The binder covers a patch of helices and loops on arsenate reductase (glutaredoxin) from Bacteroidota, where hydrophobic side chains lie among lysines and other polar residues.

Target sequence: MAVKLYHNTRCSKSRDVCTILEKKKVKTEVIEYLKTPLTQKELKDLLKMLNMKASELVRKGEPLFKEKYQGKKLTEVQWIKALIENPILIERPIIVKDDKAIIGRPPEKVIEFLKK

Starting design, a 65-residue minibinder: SMYDEVAILADRMYDKGLITNNEQFEMVDIILDALDKGGKDDEEFAREMRRLLRRIARRRRREQQ

The two are predicted to dock like this:
Amino acid sequence: MAVKLYHNTRCSKSRDVCTILEKKKVKTEVIEYLKTPLTQKELKDLLKMLNMKASELVRKGEPLFKEKYQGKKLTEVQWIKALIENPILIERPIIVKDDKAIIGRPPEKVIEFLKK
Amino acid sequence: SMYDEVAILADRMYDKGLITNNEQFEMVDIILDALDKGGKDDEEFAREMRRLLRRIARRRRREQQ
Repeated sequence: MAVKLYHNTRCSKSRDVCTILEKKKVKTEVIEYLKTPLTQKELKDLLKMLNMKASELVRKGEPLFKEKYQGKKLTEVQWIKALIENPILIERPIIVKDDKAIIGRPPEKVIEFLKK
Repeated sequence: SMYDEVAILADRMYDKGLITNNEQFEMVDIILDALDKGGKDDEEFAREMRRLLRRIARRRRREQQ
């Protein structure tokens, strides 16, 4: 069974999920989306698999969000473009198995997700 | 632009409960595809959007019966 992990090495929850996957010996493709940017198609596919709106995937605690987007109302089209242009804003980690995805927060959610 | 206005409409329709989350995403997807083509095929955009809106209208009628 193979999964994709959209990973940020500086994020503790992302590292915790990576550790869970290693301990369970799950074959994992690690995607460092800050180094290899997502395409618009990839982000759209993730949103479908997560069953989430782009606005819900935004990390509102980021300095960039507070600097550039706080108090502004963006459309979903504009949020998708913003997340592509500013991938630090994308909530992480994201775990994809088959055609389903979750946000690994808390990291323990991954354990139940893997059983599906 | 026309695409900006349709994007605002899609969000408003969702907020008002006129369309589902999935239907809003499909509208967004059609808008994004049109923007990727540089907005050069307005007839294709209109056709795809009209097809989706007709599907939404049929769903709404079924749920009211």

Binder helix 1 initially meets target K53 and T75 to V77, while helix 2 reaches target Q40, K44, L47, K48, K53, V77 and I80. Nothing here is measured in a laboratory: both the structures and the effects of the swaps are computed. Each trial alters the current lead, the best binder design so far.

## Trial 1: A7G and I8A

A7G with I8A is predicted to make the binder far looser than the starting design. In helix 1, A7 rests against target T75 and V77, while I8 only grazes T75. The variant has no reliable placement. Glycine may cost both packing and helix stability, but the two swaps are not separated.

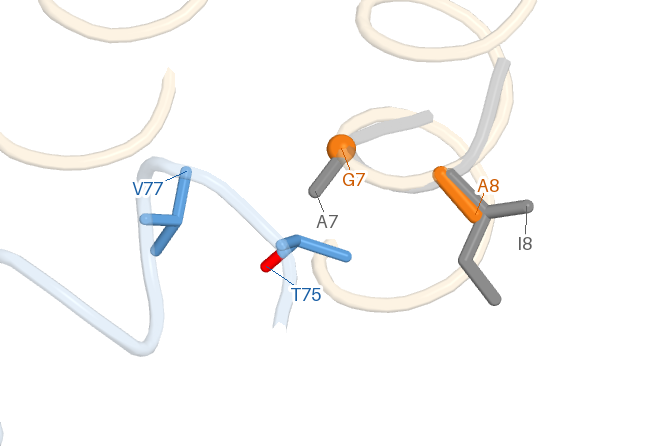
A7G and I8A beside target T75 and V77, with old side chains gray, new ones orange and target residues blue. Only one of the repeated predictions is pictured each time, with dashes for its possible hydrogen bonds; some don't hold up in repeat predictions, and the text doesn't count them.

## Trial 2: N21H

Judged against the starting design, the N21H variant's predicted hold is firmer. N21, in helix 2, merely brushes target N51 and K53. Histidine hydrogen-bonds to N51 and lies against the target loop from N51 to K53, suggesting that its ring spans a gap asparagine leaves open. This variant becomes the current lead.

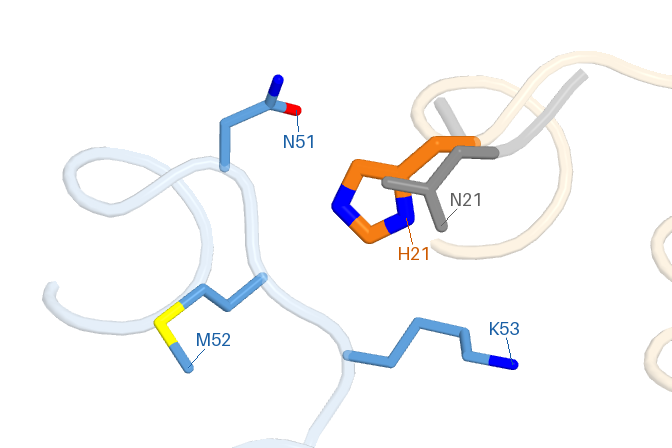
N21H beside target N51, M52 and K53.

## Trial 3: A7M and L32F

The computed binding verdict on A7M with L32F is much worse. A7 contacts target T75 and V77, and L32 in helix 2 nestles among target Q40, K44, V77 and I80. With both enlarged, no dependable complex emerges. Either swap could crowd the surface around V77.

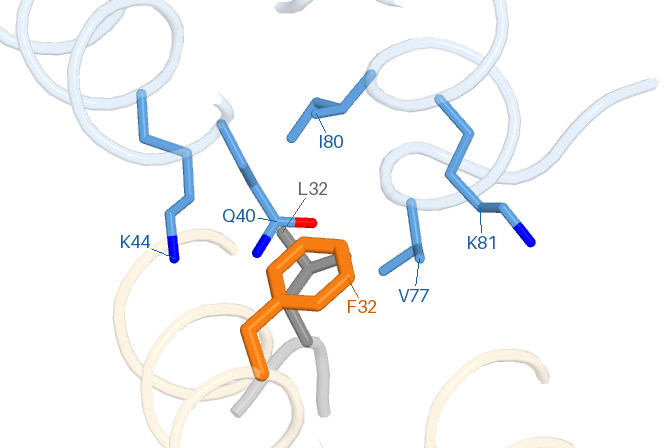
L32F among target Q40, K44, V77, I80 and K81.

## Trial 4: D33Q

By the model's reckoning, the D33Q variant is a far weaker binder than the current lead. D33 in helix 2 forms a salt bridge with target K44, whereas neutral glutamine makes no lasting contact. Losing negative charge beside this lysine-rich surface is a plausible cause.

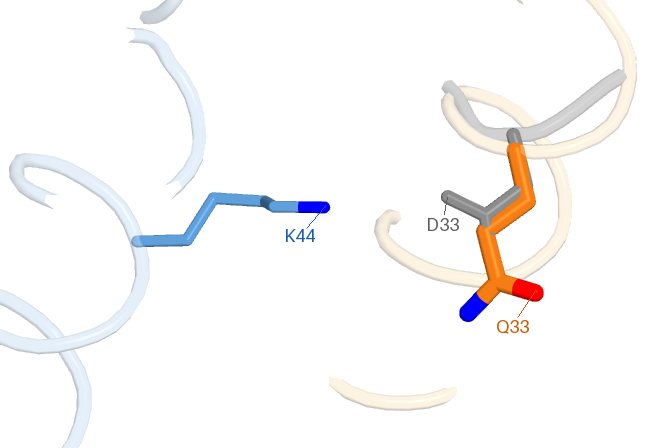
D33Q near target K44.

## Trial 5: A7S and F25M

A7S with F25M is expected to loosen binding relative to the current lead. S7 retains alanine's contacts with target T75 and V77. In helix 2, F25 spans target K44, L47 and K48, but M25 reaches only L47. Gains elsewhere, including a salt bridge from binder D29 to target K48, do not compensate. Either serine's polarity or methionine's reduced coverage could be responsible.

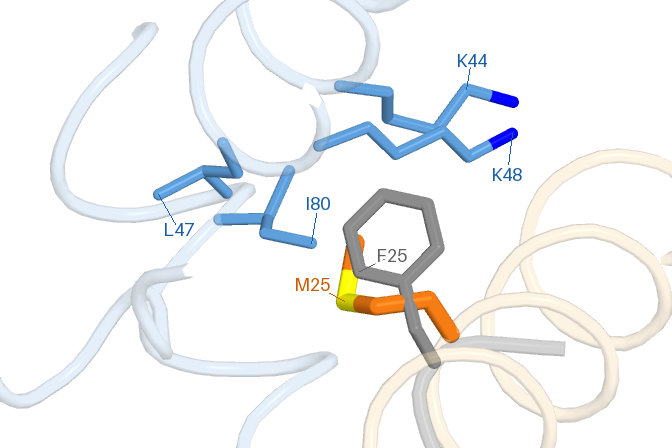
F25M with target K44, L47, K48 and I80.

## Trial 6: D11E and L35Y

Against the current lead, the modelled hold with D11E and L35Y is looser. In helix 1, E11 keeps aspartate's hydrogen bond to the target E76 backbone, but loses packing there and brings like charges close. In helix 2, Y35 leans on target V77 and K81, where leucine only skims V77. Repulsion may outweigh the added packing, although tyrosine could itself be unfavorable.

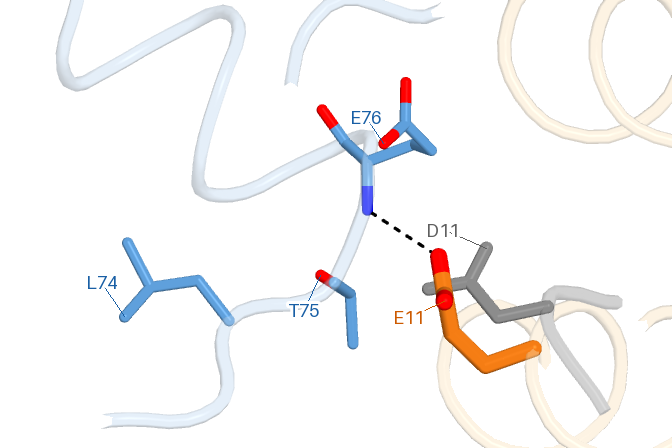
D11E beside target L74, T75 and E76.

## Trial 7: A7Y and D33N

For A7Y with D33N, predicted binding worsens sharply. Tyrosine puts a large ring where alanine meets target T75 and V77, and asparagine removes the charge that pairs with target K44. The binder cannot be placed with confidence, leaving crowding and lost attraction both possible.

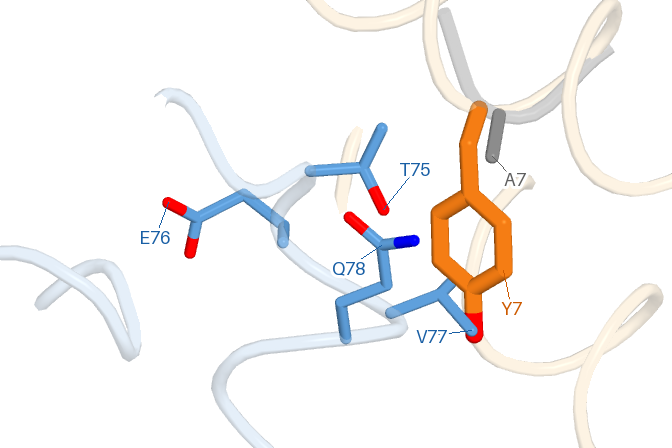
A7Y laid onto the earlier design's pose, beside target T75 to Q78.

## Trial 8: D36K

The model rates the D36K variant a much weaker binder than the current lead. D36 in helix 2 hydrogen-bonds to target Q40; the lysine variant finds no convincing bound arrangement. Lysine cannot accept a hydrogen bond, and target K44 and K81 may repel it.

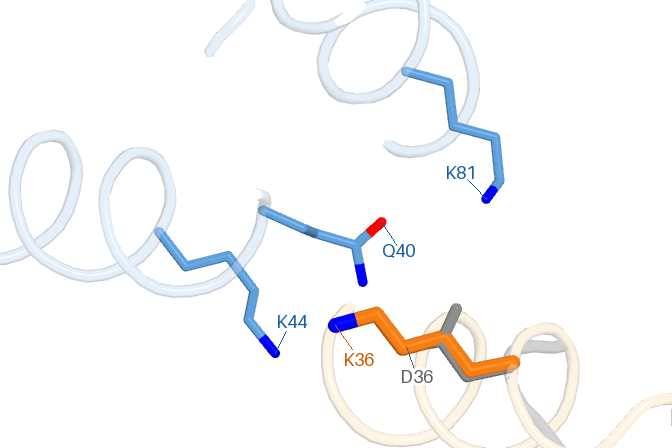
D36K laid onto the earlier design's pose, near target Q40, K44 and K81.

## Trial 9: A7F

A7F is predicted to make the binder far looser than the current lead. No trustworthy complex remains to inspect, but this single swap suggests that the space against target T75 and V77 accommodates alanine's methyl group and excludes an aromatic ring.

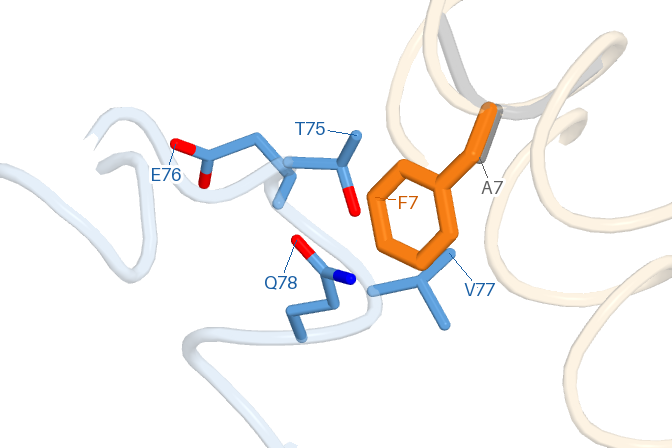
A7F laid onto the earlier design's pose, beside target T75 to Q78.

## Trial 10: L32Q

Compared with the current lead, the L32Q variant's computed hold is much looser, and its placement is uncertain. Leucine fits between target V77 and I80 and the side chains of Q40 and K44. A polar amide is probably costly to bury there.

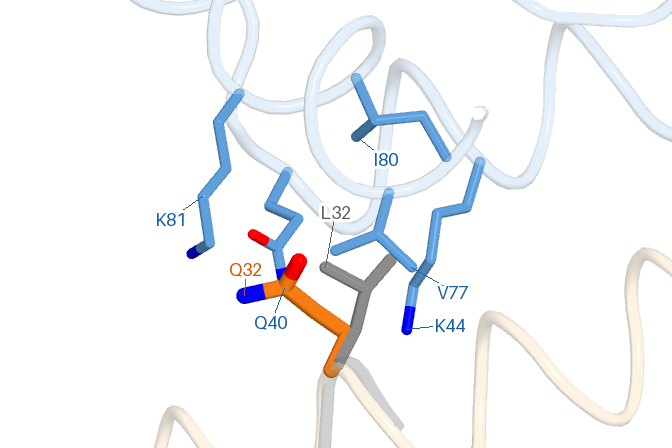
L32Q laid onto the earlier design's pose, among target Q40, K44, V77, I80 and K81.

## Trial 11: L35N

The verdict on L35N is worsened binding in the prediction. Leucine grazes target V77, and asparagine grazes both V77 and K81, so the contacts explain little. Asparagine's lower tendency to form helices may contribute.

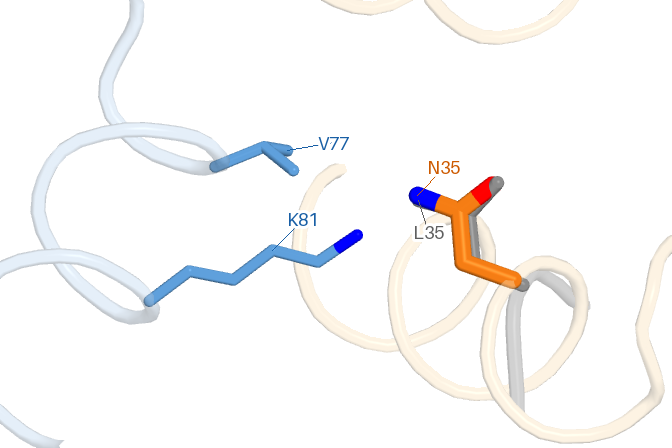
L35N near target V77 and K81.

## Trial 12: L32M and D36N

By the model's estimate, L32M with D36N gives a far weaker binder than the current lead, with no reliable docking. Methionine replaces leucine's branched shape against target V77 and I80, while asparagine removes the charge beside target Q40. Both swaps look conservative, and neither can be blamed alone.

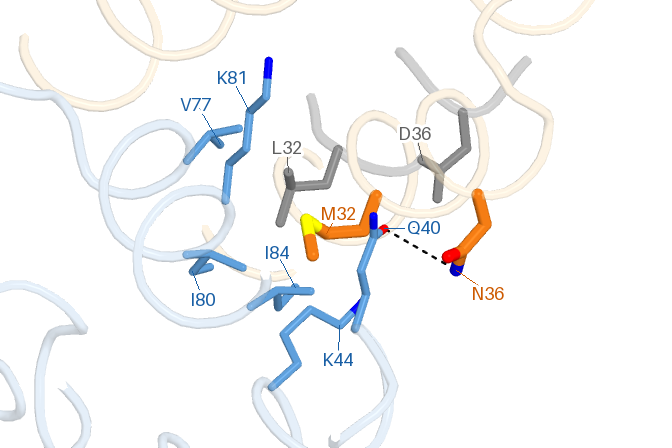
L32M and D36N with target Q40, K44, V77, I80, K81 and I84.

## Trial 13: Q24L

Q24L is expected to make the binder looser than the current lead. At this helix 2 position, both side chains only brush target K53 and E76. Neighboring contacts shift: binder H21 loses its packing against K53 but gains a hydrogen bond to the target M52 backbone, and binder F25 trades target K44 for K53. Leucine may suit these charged surroundings poorly.

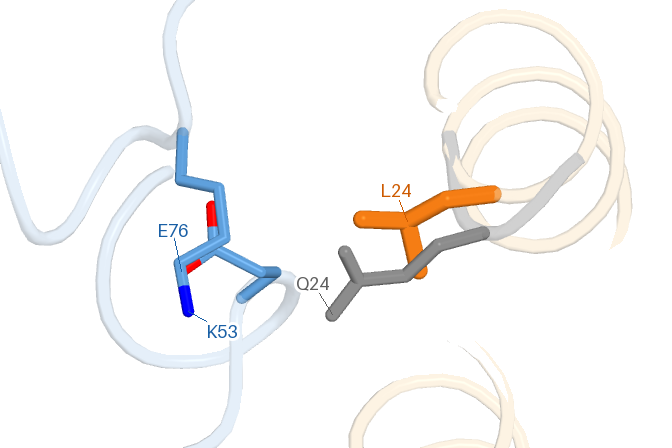
Q24L near target K53 and E76.

## Trial 14: A7S

Judged against the current lead, the A7S variant's predicted hold is far looser. Serine touches target T75 and V77 just as alanine does, so the contacts do not explain the loss. Burying a hydroxyl may be unfavorable. The milder decline in trial 5 suggests that F25M partly offsets this swap.

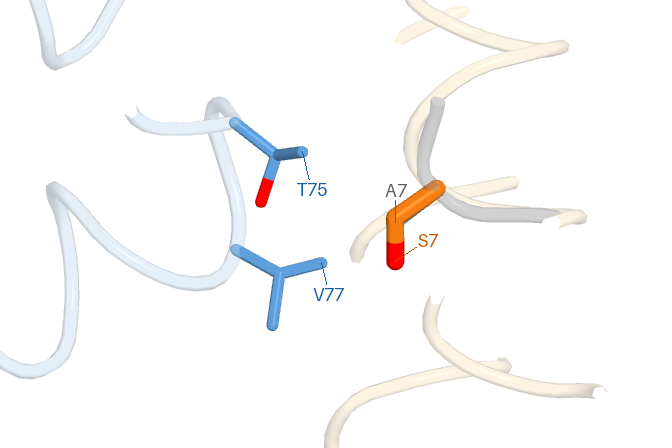
A7S beside target T75 and V77.

## Trial 15: Q24H and F25M

With Q24H and F25M, computed binding improves. H24 settles against target E76, which glutamine scarcely reaches, and M25 keeps phenylalanine's contacts with target K44, L47 and K48. Binder D15 gains a salt bridge to target K53, while binder H21 exchanges its K53 packing for a hydrogen bond to the target M52 backbone.

The gain comes despite binder D11 nearing the like charge of E76 and binder D33 losing its bridge to K44, so that bridge appears dispensable here. Neither swap is tested alone, and both join N21H in the current lead.

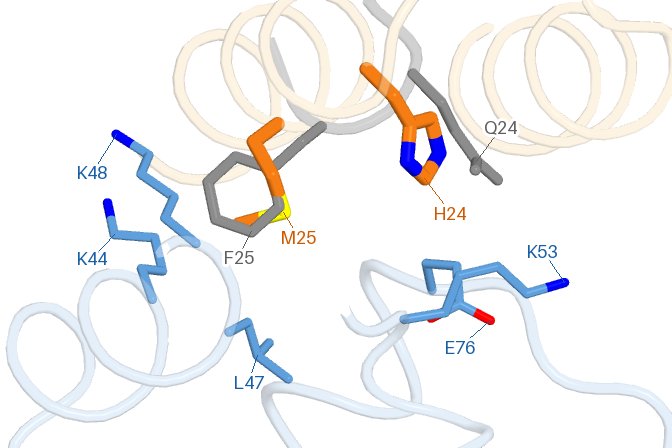
Q24H and F25M with target K44, L47, K48, K53 and E76.

## Trial 16: L32D

The model reckons the L32D variant a far weaker binder than the current lead. Aspartate replaces leucine's broad packing with salt bridges to target K44 and K81, while binder D36 loses its links to target Q40 and K81. As with L32Q, hydrophobic contact seems to be what matters, and charge pairing does not replace it.

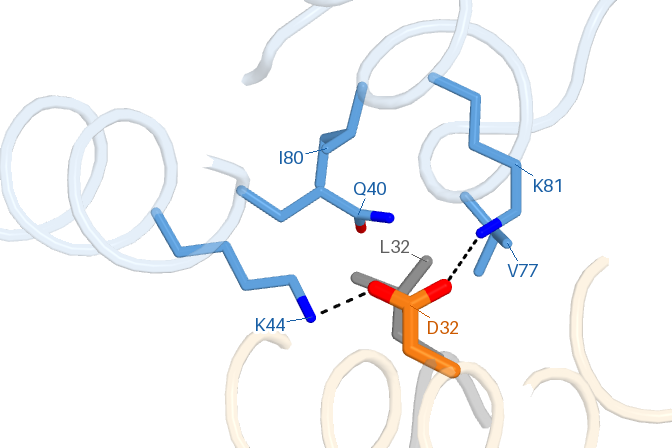
L32D among target Q40, K44, V77, I80 and K81.

## Trial 17: A10I and E48R

A10I with E48R is predicted to leave the binder neither tighter nor looser than the current lead. Binder positions 10 (helix 1) and 48 (helix 3) make no persistent target contact before or after, which probably explains the tolerance. Neither swap is kept.

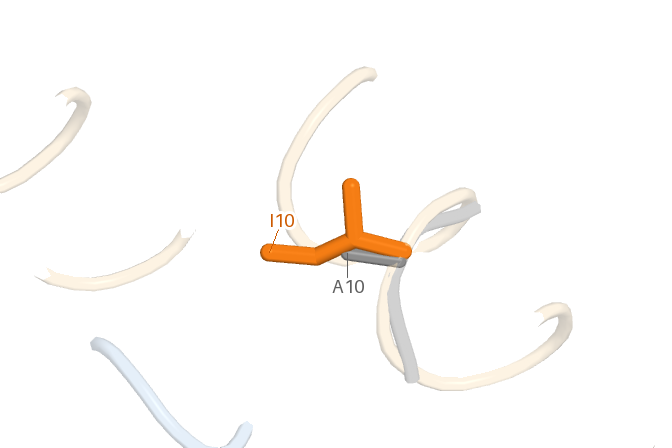
A10I, with no target residue close enough to draw.

## Trial 18: A10I

Against the current lead, the modelled hold with A10I alone is about the same. Neither alanine nor isoleucine engages the target, and the result argues against large opposing effects in the previous pair. The swap is not retained.

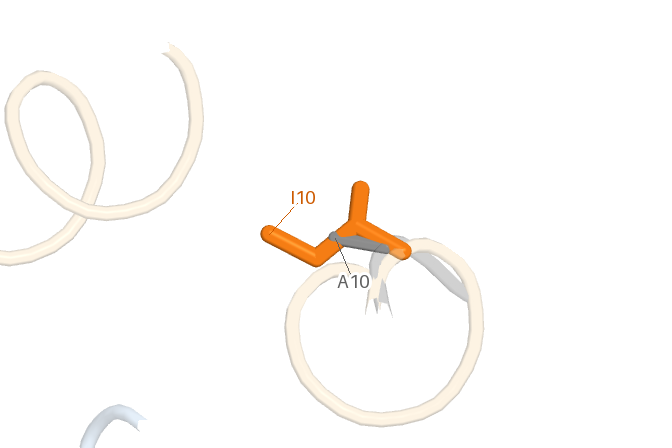
A10I alone, again with no target residue near enough to show.

## What the predictions favor

The best design overall carries N21H, Q24H and F25M. It is predicted to bind far better than the starting design, with a confidently modelled interface.

Final sequence: SMYDEVAILADRMYDKGLITHNEHMEMVDIILDALDKGGKDDEEFAREMRRLLRRIARRRRREQQ

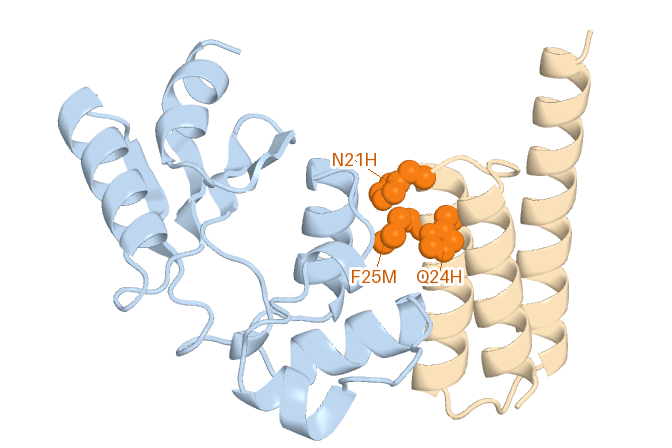
The whole final complex, with the target pale blue, the binder pale orange and side chains that differ from the start as orange spheres.

The predictions favor a closely fitted hydrophobic center, with binder A7, V28, I31 and L32 surrounding target V77. Position 7 does best as alanine and position 32 as leucine among the residues tried. Binder M25 extends the packing to target K44, L47 and K48.

Around that center, they favor histidine at binder position 21 against target N51 and M52 and, in combination with M25, histidine at 24 against target E76. Acidic binder residues D15, D29 and D36 pair with the target's lysines, and D36 also hydrogen-bonds to target Q40. Binder D11 hydrogen-bonds to the target E76 backbone, and binder Y14 rests on target K53. The roles of Y14, D15, V28, D29 and I31 are inferred from contacts alone.

The swaps to avoid, on these predictions, are bulky or polar side chains at binder position 7, polar or charged ones at 32, leucine at 24, asparagine at 35, and loss of the negative charge at 33 or 36.